# A nanobody interface on the bacterial toxin RelG

The site on the bacterial toxin RelG poses a problem of mixed chemistry. Hydrophobic side chains lie beside charged ones, and helices adjoin a strand with backbone groups available for hydrogen bonding. A binder must cover the nonpolar surface without depriving buried polar groups of partners.

Target sequence: MAAYSIFLKESVRKDLESIPKSDLQRIMVRIGSLADDPRPTGCEKLSGQEKYRLRQGNYRIIYSIQDAELTIWVVKVGHRREVYRS

Starting nanobody (VHH): QVQLQESGGGLVQAGESLRLSCAASGGTFILYSMGWFRQAPGKEREFVASISFIGRTRYAMDFVKGRFTISRDNSKNTLYLQMNSLKPEDTAVYYCAADSGEYVGPSAENYDYWGQGTQVTVSS

A model of the two together, with the target as the first chain:
């Protein structure tokens, strides 16, 4: 199975800077694992979009998968109360 | 702004090993892609190895030939370079570098942050 490249949208990089260090470490491990398994157990395809949601503690990771390009874009990371808007 | 400080350099004999460390402060380390470069007297700074923010590594094949391993410990905000089977030609000042984006290539000009360097001297 080919490994995917992972990119973070610039707004995501900024959002991640505000997340407490211990949560951020777990989030980044979870994001990194998508390179080997872009649709892990527990991911959910979001209706009406080519986007997926993955949980990590109280946080949600929203990402898109471009299988032909072997590319993942992380487009939103936020607390579960705040993440479901673009 | 991230600040970088290397340590672990010194004088060793050929065939021995050293581990360099690069401590990061003042930024969010886990979001940076990191690299090691070196510069021998009278030579240009050259790429040694890099590691992306998600842990993917790249090595300069011509120099390292499987002797060097880059790694990072995000819980300690530290980048490492394990150097085994050292040769006199590995003698150089070793620099830690960081890019706030995804760059992990060999071009030094694409890294925005640099340490002051640590001297490694390998005697025959």
């Amino acid at each position: 199975m080919a490994a995917y490249s992972i990119f973070l949208k610039e707004s995501v990089r900024k959002d991640l800077e505000s997340i407490p260090k211990s949560d951020l470490q777990r989030i980044m491990v979870r994001i990194g694992s998508l390179a080997d398994d872009p649709r892990p157990t527990g991911c959910e395809k979001l209706s009406g979009q080519e986007k997926y949601r993955l949980r990590q503690g109280n946080y949600r990771i929203i990402y898109s998968i471009q299988d032909a390009e072997l590319t993942i874009w992380v487009v939103k990371v936020g607390h579960r109360r705040e993440v479901y808007r673009s | 702004q991230v600040q970088l400080q290397e340590s672990g350099g010194g004088l060793v004999q050929a065939g021995e090993s050293l581990r360099l460390s690069c401590a990061a402060s003042g930024g969010t380390f886990i979001l940076y892609s990191m690299g090691w470069f070196r510069q021998a007297p009278g030579k240009e700074r050259e790429f040694v190895a890099s590691i992306s923010f998600i842990g993917r590594t790249r090595y300069a094949m011509d120099f390292v030939k499987g002797r060097f391993t880059i790694s990072r410990d995000n819980s300690k905000n530290t980048l490492y370079l394990q150097m085994n089977s050292l040769k006199p030609e590995d003698t150089a000042v070793y620099y830690c570098a960081a890019d706030s984006g995804e760059y992990v290539g060999p071009s030094a000009e694409n890294y925005d942050y640099w340490g002051q360097g640590t001297q490694v001297t390998v005697s025959s």

All structures and effects on binding described here are model predictions, untested by any assay. Numbering is sequential along each chain and follows no antibody scheme.

In the starting design, CDR1 residues I30 and L31 cover target L16, L24 and M28, while CDR2 residues F53 and I54 meet target I6, L8, M28 and G32. In CDR3, E102 contacts target F7 and the L8 backbone. Salt bridges join binder E102 to target R13 and binder R56 to target D36. Each variant is made from the running best and compared with it.

## CDR1 and CDR2 on the hydrophobic surface

With I54T in CDR2, predicted affinity falls. The isoleucine rests against target I6 and G32, whereas the threonine variant yields no reliable pose. A smaller, more polar side chain probably covers this patch less well.

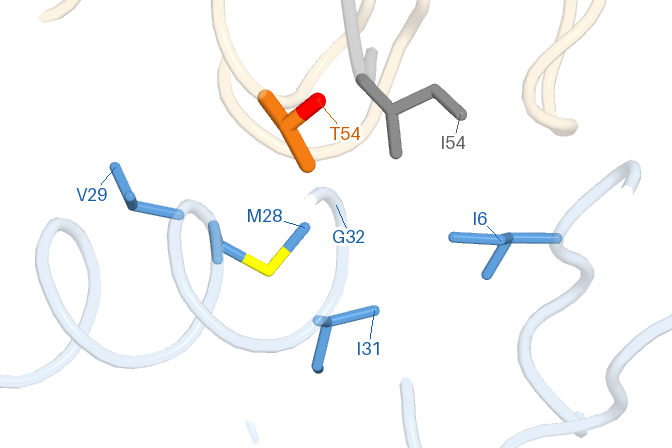
Binder substitution I54T near target I6, M28 and G32, with the old side chain gray, the new one orange and target residues blue. Throughout, dashed lines are the polar contacts of just the one model drawn; a bond that most other predictions lack is treated as absent in the text.

L31M in CDR1 is inferior by the score. The leucine touches target L16 and M28, and its backbone hydrogen-bonds to target R13. Methionine is also hydrophobic, yet the model cannot place this variant with confidence, suggesting that leucine's branched shape matters.

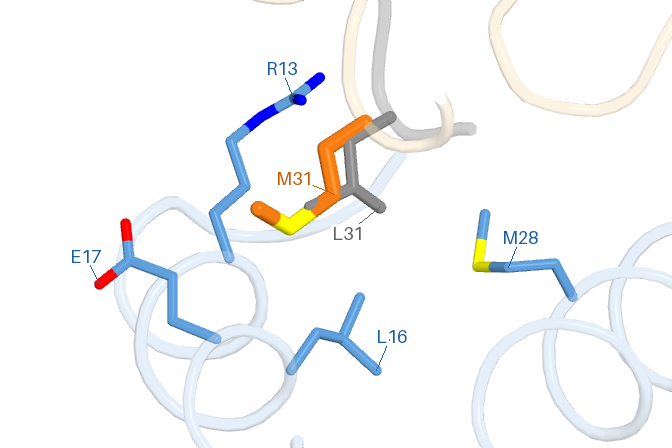
Binder substitution L31M with target R13, L16, E17 and M28.

Predicted affinity rises with I54Y, which becomes the running best. The tyrosine keeps the contact with target I6, trades G32 for S5 and A35, and hydrogen-bonds to the I6 backbone. Binder R56 also gains a hydrogen bond to target S5, as does the backbone of binder G101 to target R13. A ring with a polar tip seems suited to the strand edge in this pose.

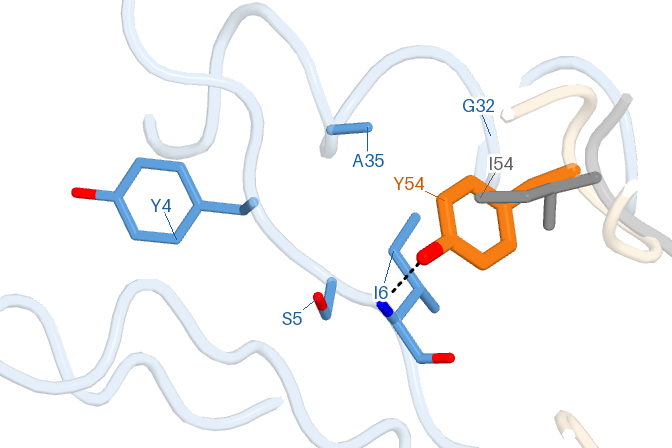
Binder substitution I54Y with target S5, I6, G32 and A35.

## CDR3 and its neighboring loops

S100L in CDR3 makes predicted affinity fall sharply. The serine's backbone hydrogen-bonds to target R13, and with leucine no dependable pose emerges. The present arrangement may lack room for the larger side chain.

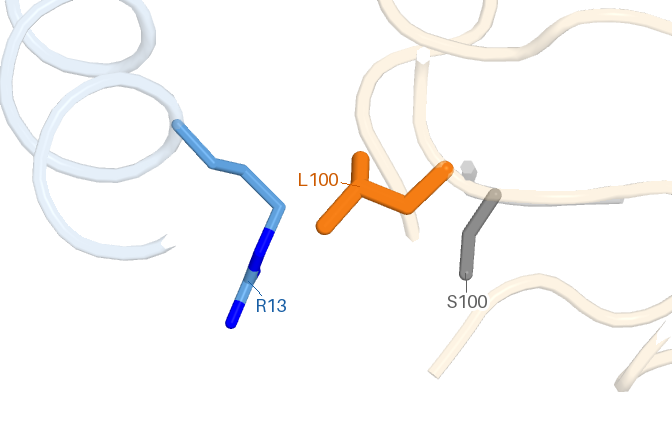
Binder substitution S100L beside target R13.

The combination of I30G, Y54V and A108E is far inferior by the score. Binder I30 had covered target L24, Q25 and M28, Y54 had met the strand, and A108 had no persistent contact. The complex is now uncertain. Lost packing is a plausible cause, but the three effects cannot be separated.

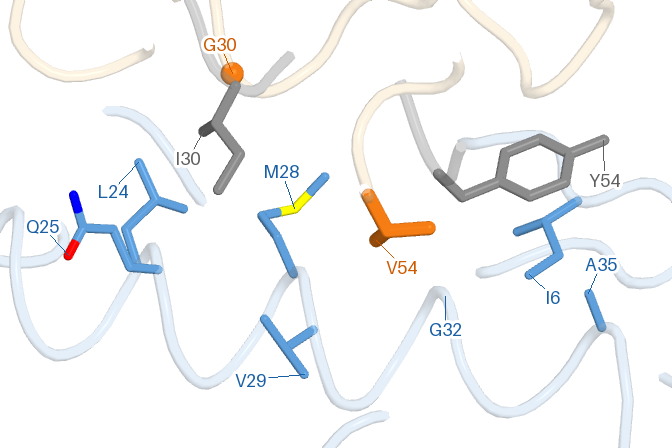
Binder substitutions Y54V and I30G with target I6, L24, Q25, M28 and G32.

F53Y in CDR2 brings a large fall in predicted affinity. The phenylalanine sits among target I6, L8 and M28, and the tyrosine variant has no trustworthy placement. In this setting, the added hydroxyl may be buried without a partner.

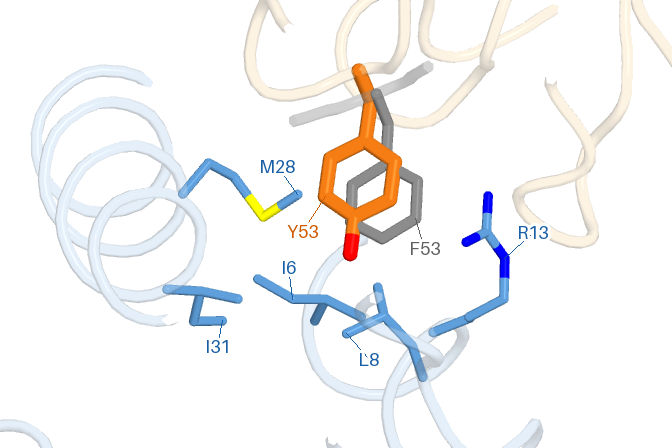
Binder substitution F53Y with target I6, L8 and M28.

L31Y is also far inferior by the score. Leucine's contacts with target R13, L16 and M28 give way to an unresolved binding mode, perhaps because the ring is too bulky for this recess.

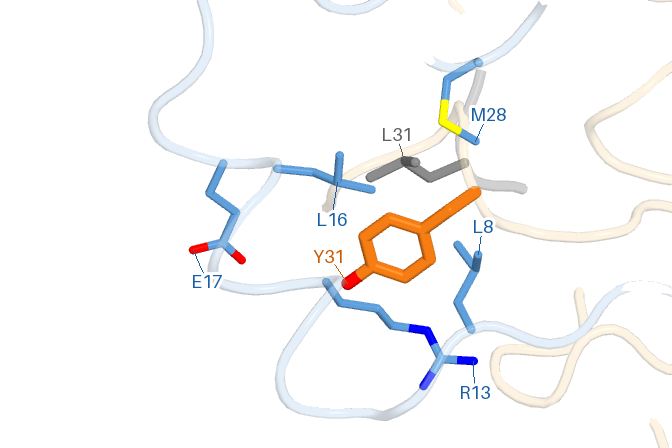
Binder substitution L31Y with target R13, L16 and M28.

Under S100V, predicted affinity falls steeply. The valine retains the backbone hydrogen bond to target R13, and binder Y54 gains contact with target G32, but binder G101 loses its bond to R13. Branching so near the backbone may disturb the loop.

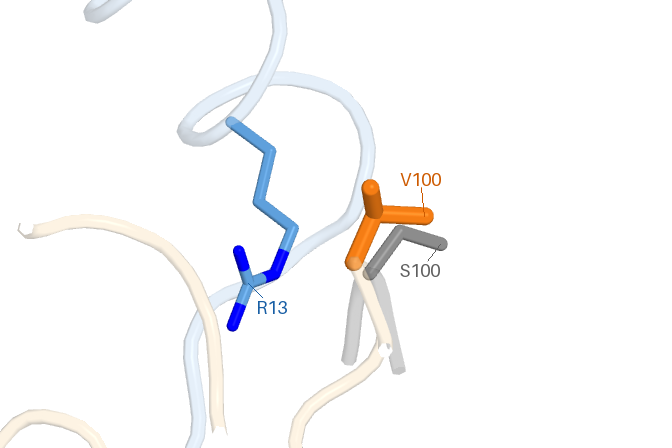
Binder substitution S100V beside target R13.

Together, F53Y, D99I and S100L are far superior by the score, and all are carried forward. The pose shifts. Binder Y53 leaves target I6 and L8, lies against M28 and G32, and hydrogen-bonds to the backbone of both. Binder I99 meets target F7, where the aspartate had no stable contact, and L100 lies against target L8 and R13. Binder Y54 moves from target S5 to V29, G32 and S33, while I30 loses target M28 and L31 loses its bond to target R13.

F53Y and S100L each lower predicted affinity alone, so their value depends on context. The shift apparently gives the hydroxyl partners and the leucine space. D99I is never tested alone, and no single substitution can take the credit.

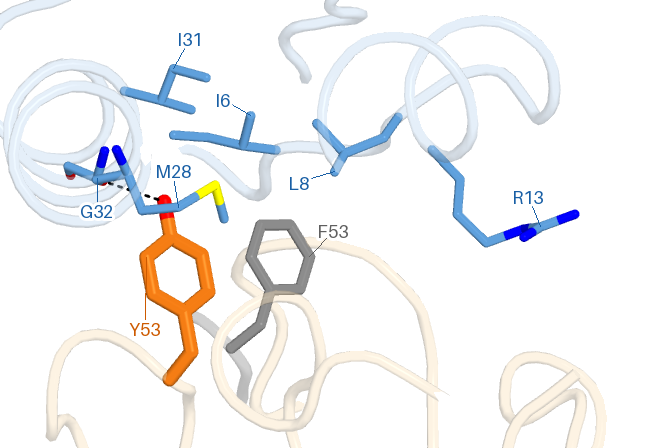
Binder substitution F53Y with target I6, L8, M28 and G32.

## The strand edge and the periphery

Predicted affinity falls markedly with E102S in CDR3. In the shifted pose, the glutamate touches target I6 and pairs with it backbone to backbone, and serine does both too. Binder L100 gains contact with target E10, while Y54 loses target S33. These small changes do not explain so large an effect.

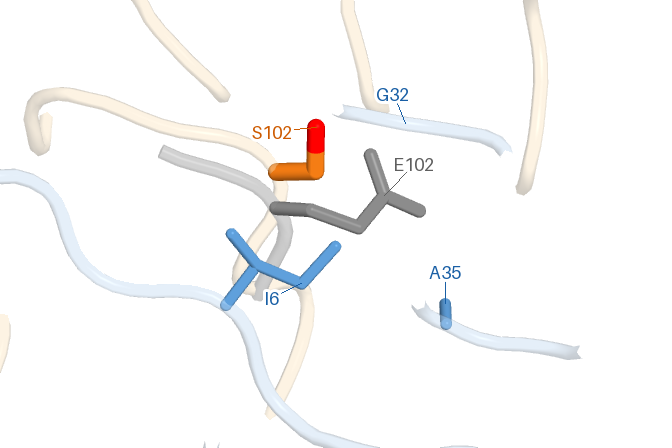
Binder substitution E102S with target I6, G32 and A35.

I30Y in CDR1 proves far inferior by the score. The isoleucine contacts target L24, whereas the tyrosine lies on Q25, and binder L31 loses target L16. The larger ring appears to unseat the loop from its hydrophobic patch.

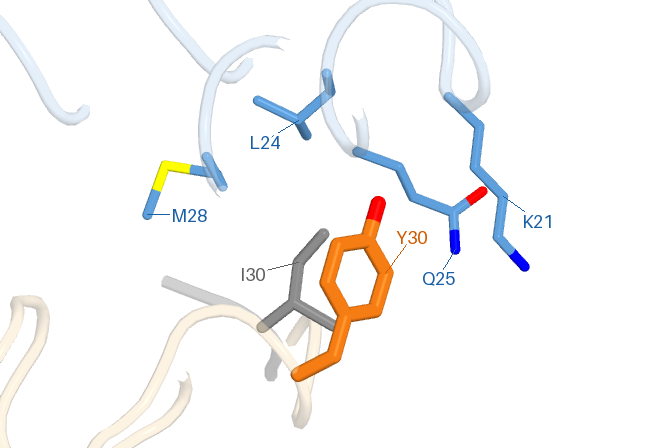
Binder substitution I30Y with target L24, Q25 and M28.

E102M causes a large fall in predicted affinity. Methionine preserves the contacts with target I6 and reaches M28 and G32, and binder Y103 gains a backbone bond to I6. However, binder Y53 loses its hydrogen bonds to target M28 and G32, and Y54 loses target S33. The methionine probably competes for the surface that Y53 needs, so extra packing comes at a cost.

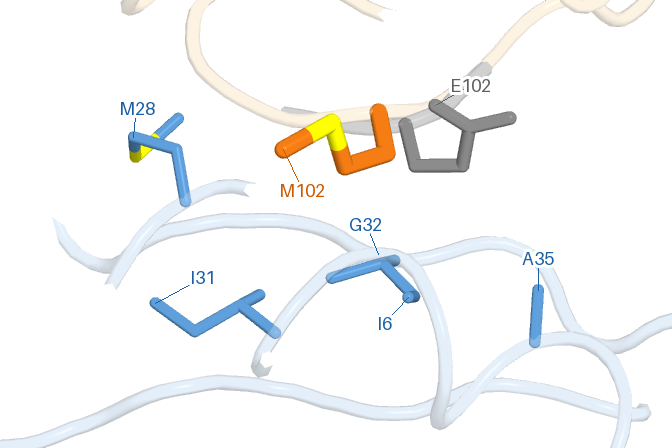
Binder substitution E102M with target I6, M28 and G32.

Y113K in CDR3 is superior by the score and joins the running best. The tyrosine only grazes target E10, and the lysine makes no lasting contact. Longer-range attraction to that glutamate is conceivable, but the contacts do not account for the gain.

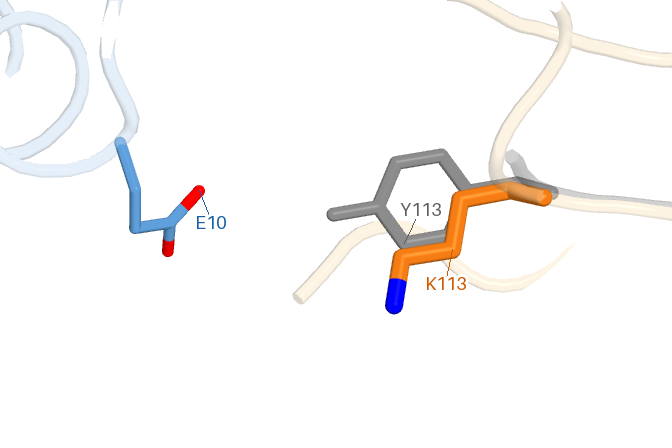
Binder substitution Y113K near target E10.

## Across the three loops

When Y32W, R56S and L100Y are combined, predicted affinity falls sharply. Binder Y32 and R56 had only brushed target R13 and A35, respectively, while L100 had rested on target L8 and R13. No credible pose remains. Two enlarged side chains may crowd R13, though none of the substitutions is isolated.

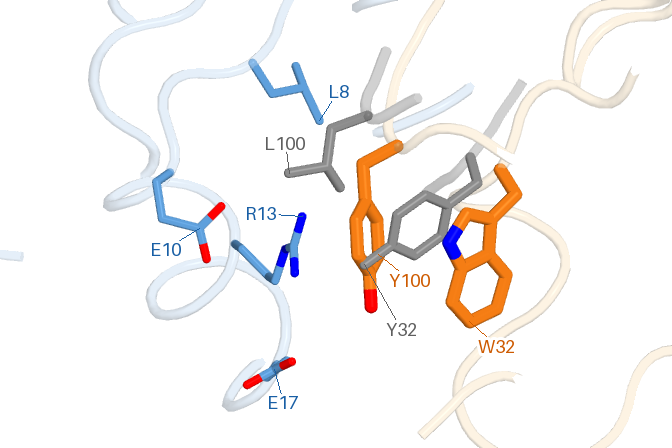
Binder substitutions L100Y and Y32W with target L8, E10, R13 and E17.

The variant carrying I30V, Y32M and Y103T is far inferior by the score. It alters the binder's contacts with target L24, R13 and F7, respectively, and cannot be placed reliably. Smaller side chains at 30 and 103 could leave hydrophobic surface uncovered, but their individual roles are unresolved.

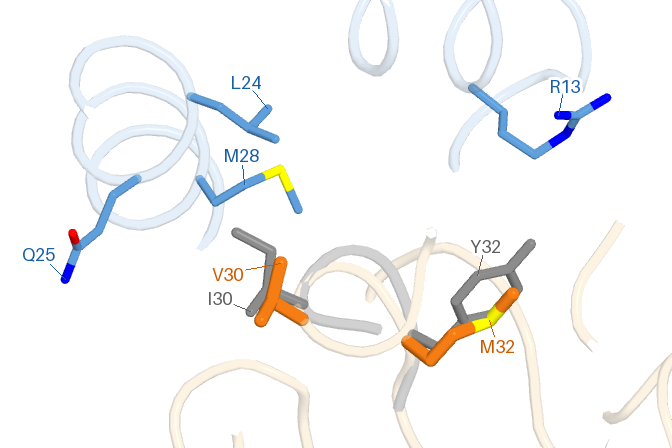
Binder substitutions I30V and Y32M, laid onto the earlier design's pose, with target R13, L24, Q25 and M28.

G101Y in CDR3 sends predicted affinity steeply down. The glycine lightly touches target I6 and L8, and with tyrosine the pose becomes uncertain. The loop probably passes too close to the strand to admit a ring, or needs glycine's flexibility.

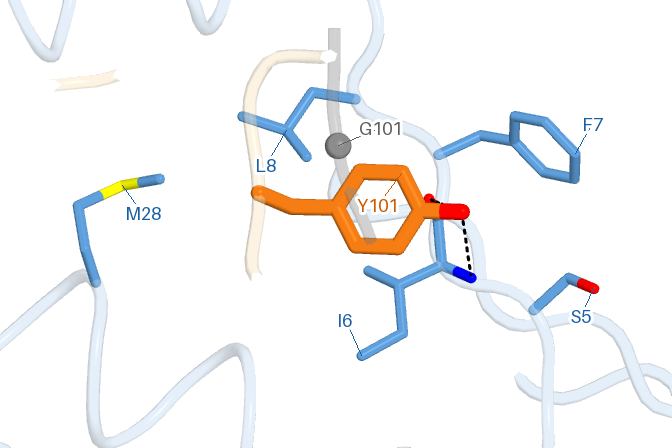
Binder substitution G101Y with target I6, F7 and L8.

Y54V alone leaves predicted affinity essentially unchanged, and the running best keeps its tyrosine. That ring covers target V29, G32 and S33, whereas valine scarcely reaches G32. Position 54 thus seems less important after the shift than it is in the original pose.

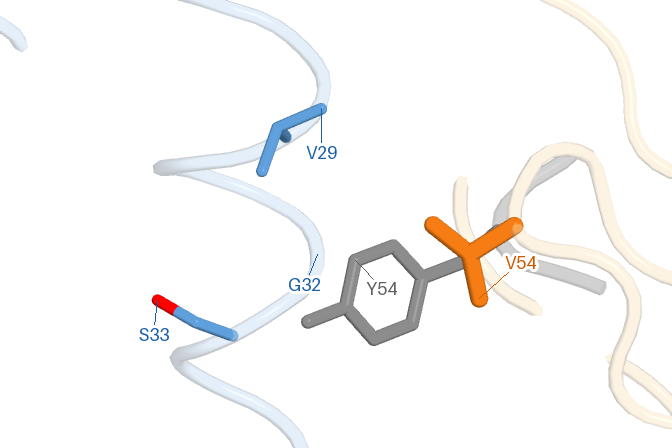
Binder substitution Y54V with target V29, G32 and S33.

With L31N, predicted affinity falls a long way. The leucine contacts target R13, L16, E17, L24 and M28, of which asparagine retains only M28. Binder I30 loses target L24, and a new hydrogen bond from binder Y32 to target R13 does not compensate. A polar amide is presumably a poor match for this largely hydrophobic recess.

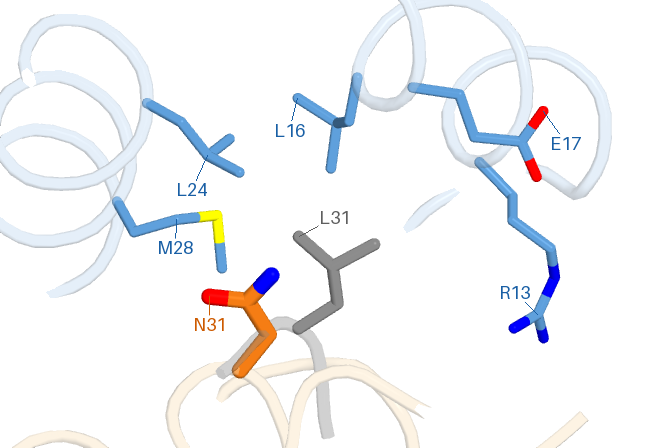
Binder substitution L31N with target R13, L16, E17, L24 and M28.

## What the target asks of a binder

The best design carries F53Y, I54Y, D99I, S100L and Y113K. It is far superior to the start by the score, and its interface is predicted with confidence.

Final sequence: QVQLQESGGGLVQAGESLRLSCAASGGTFILYSMGWFRQAPGKEREFVASISYYGRTRYAMDFVKGRFTISRDNSKNTLYLQMNSLKPEDTAVYYCAAILGEYVGPSAENYDKWGQGTQVTVSS

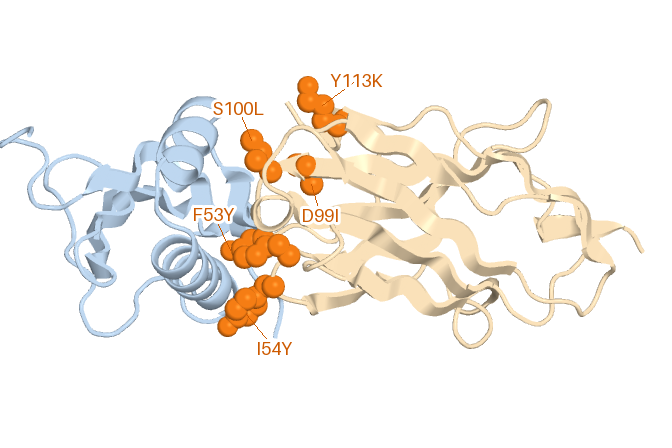
The whole final complex, with the target pale blue, the binder pale orange and side chains that differ from the start as orange spheres.

On the target's helices, the predictions favor branched aliphatic side chains from CDR1: isoleucine at 30 against L24, and leucine at 31 between L16, L24 and M28. They favor tyrosine at binder position 53, bonded to the target backbone at M28 and G32, when it is accompanied by I99 on target F7 and L100 on target L8 and R13.

Along the strand, the predictions favor keeping binder G101 small, E102 paired with target I6, and probably Y103 on target F7. Binder position 54 accepts tyrosine or valine in the final pose, and lysine is preferred to tyrosine at 113 without a clear contact. At the margins, binder Q1 and T28 meet target E10 and E17, but neither is varied.

The predictions disfavor rings at binder positions 30, 31 and 101, methionine or asparagine at 31, and serine or methionine at 102. They also caution against judging a side chain in isolation, since substitutions that lower predicted affinity separately can belong to a much better combination.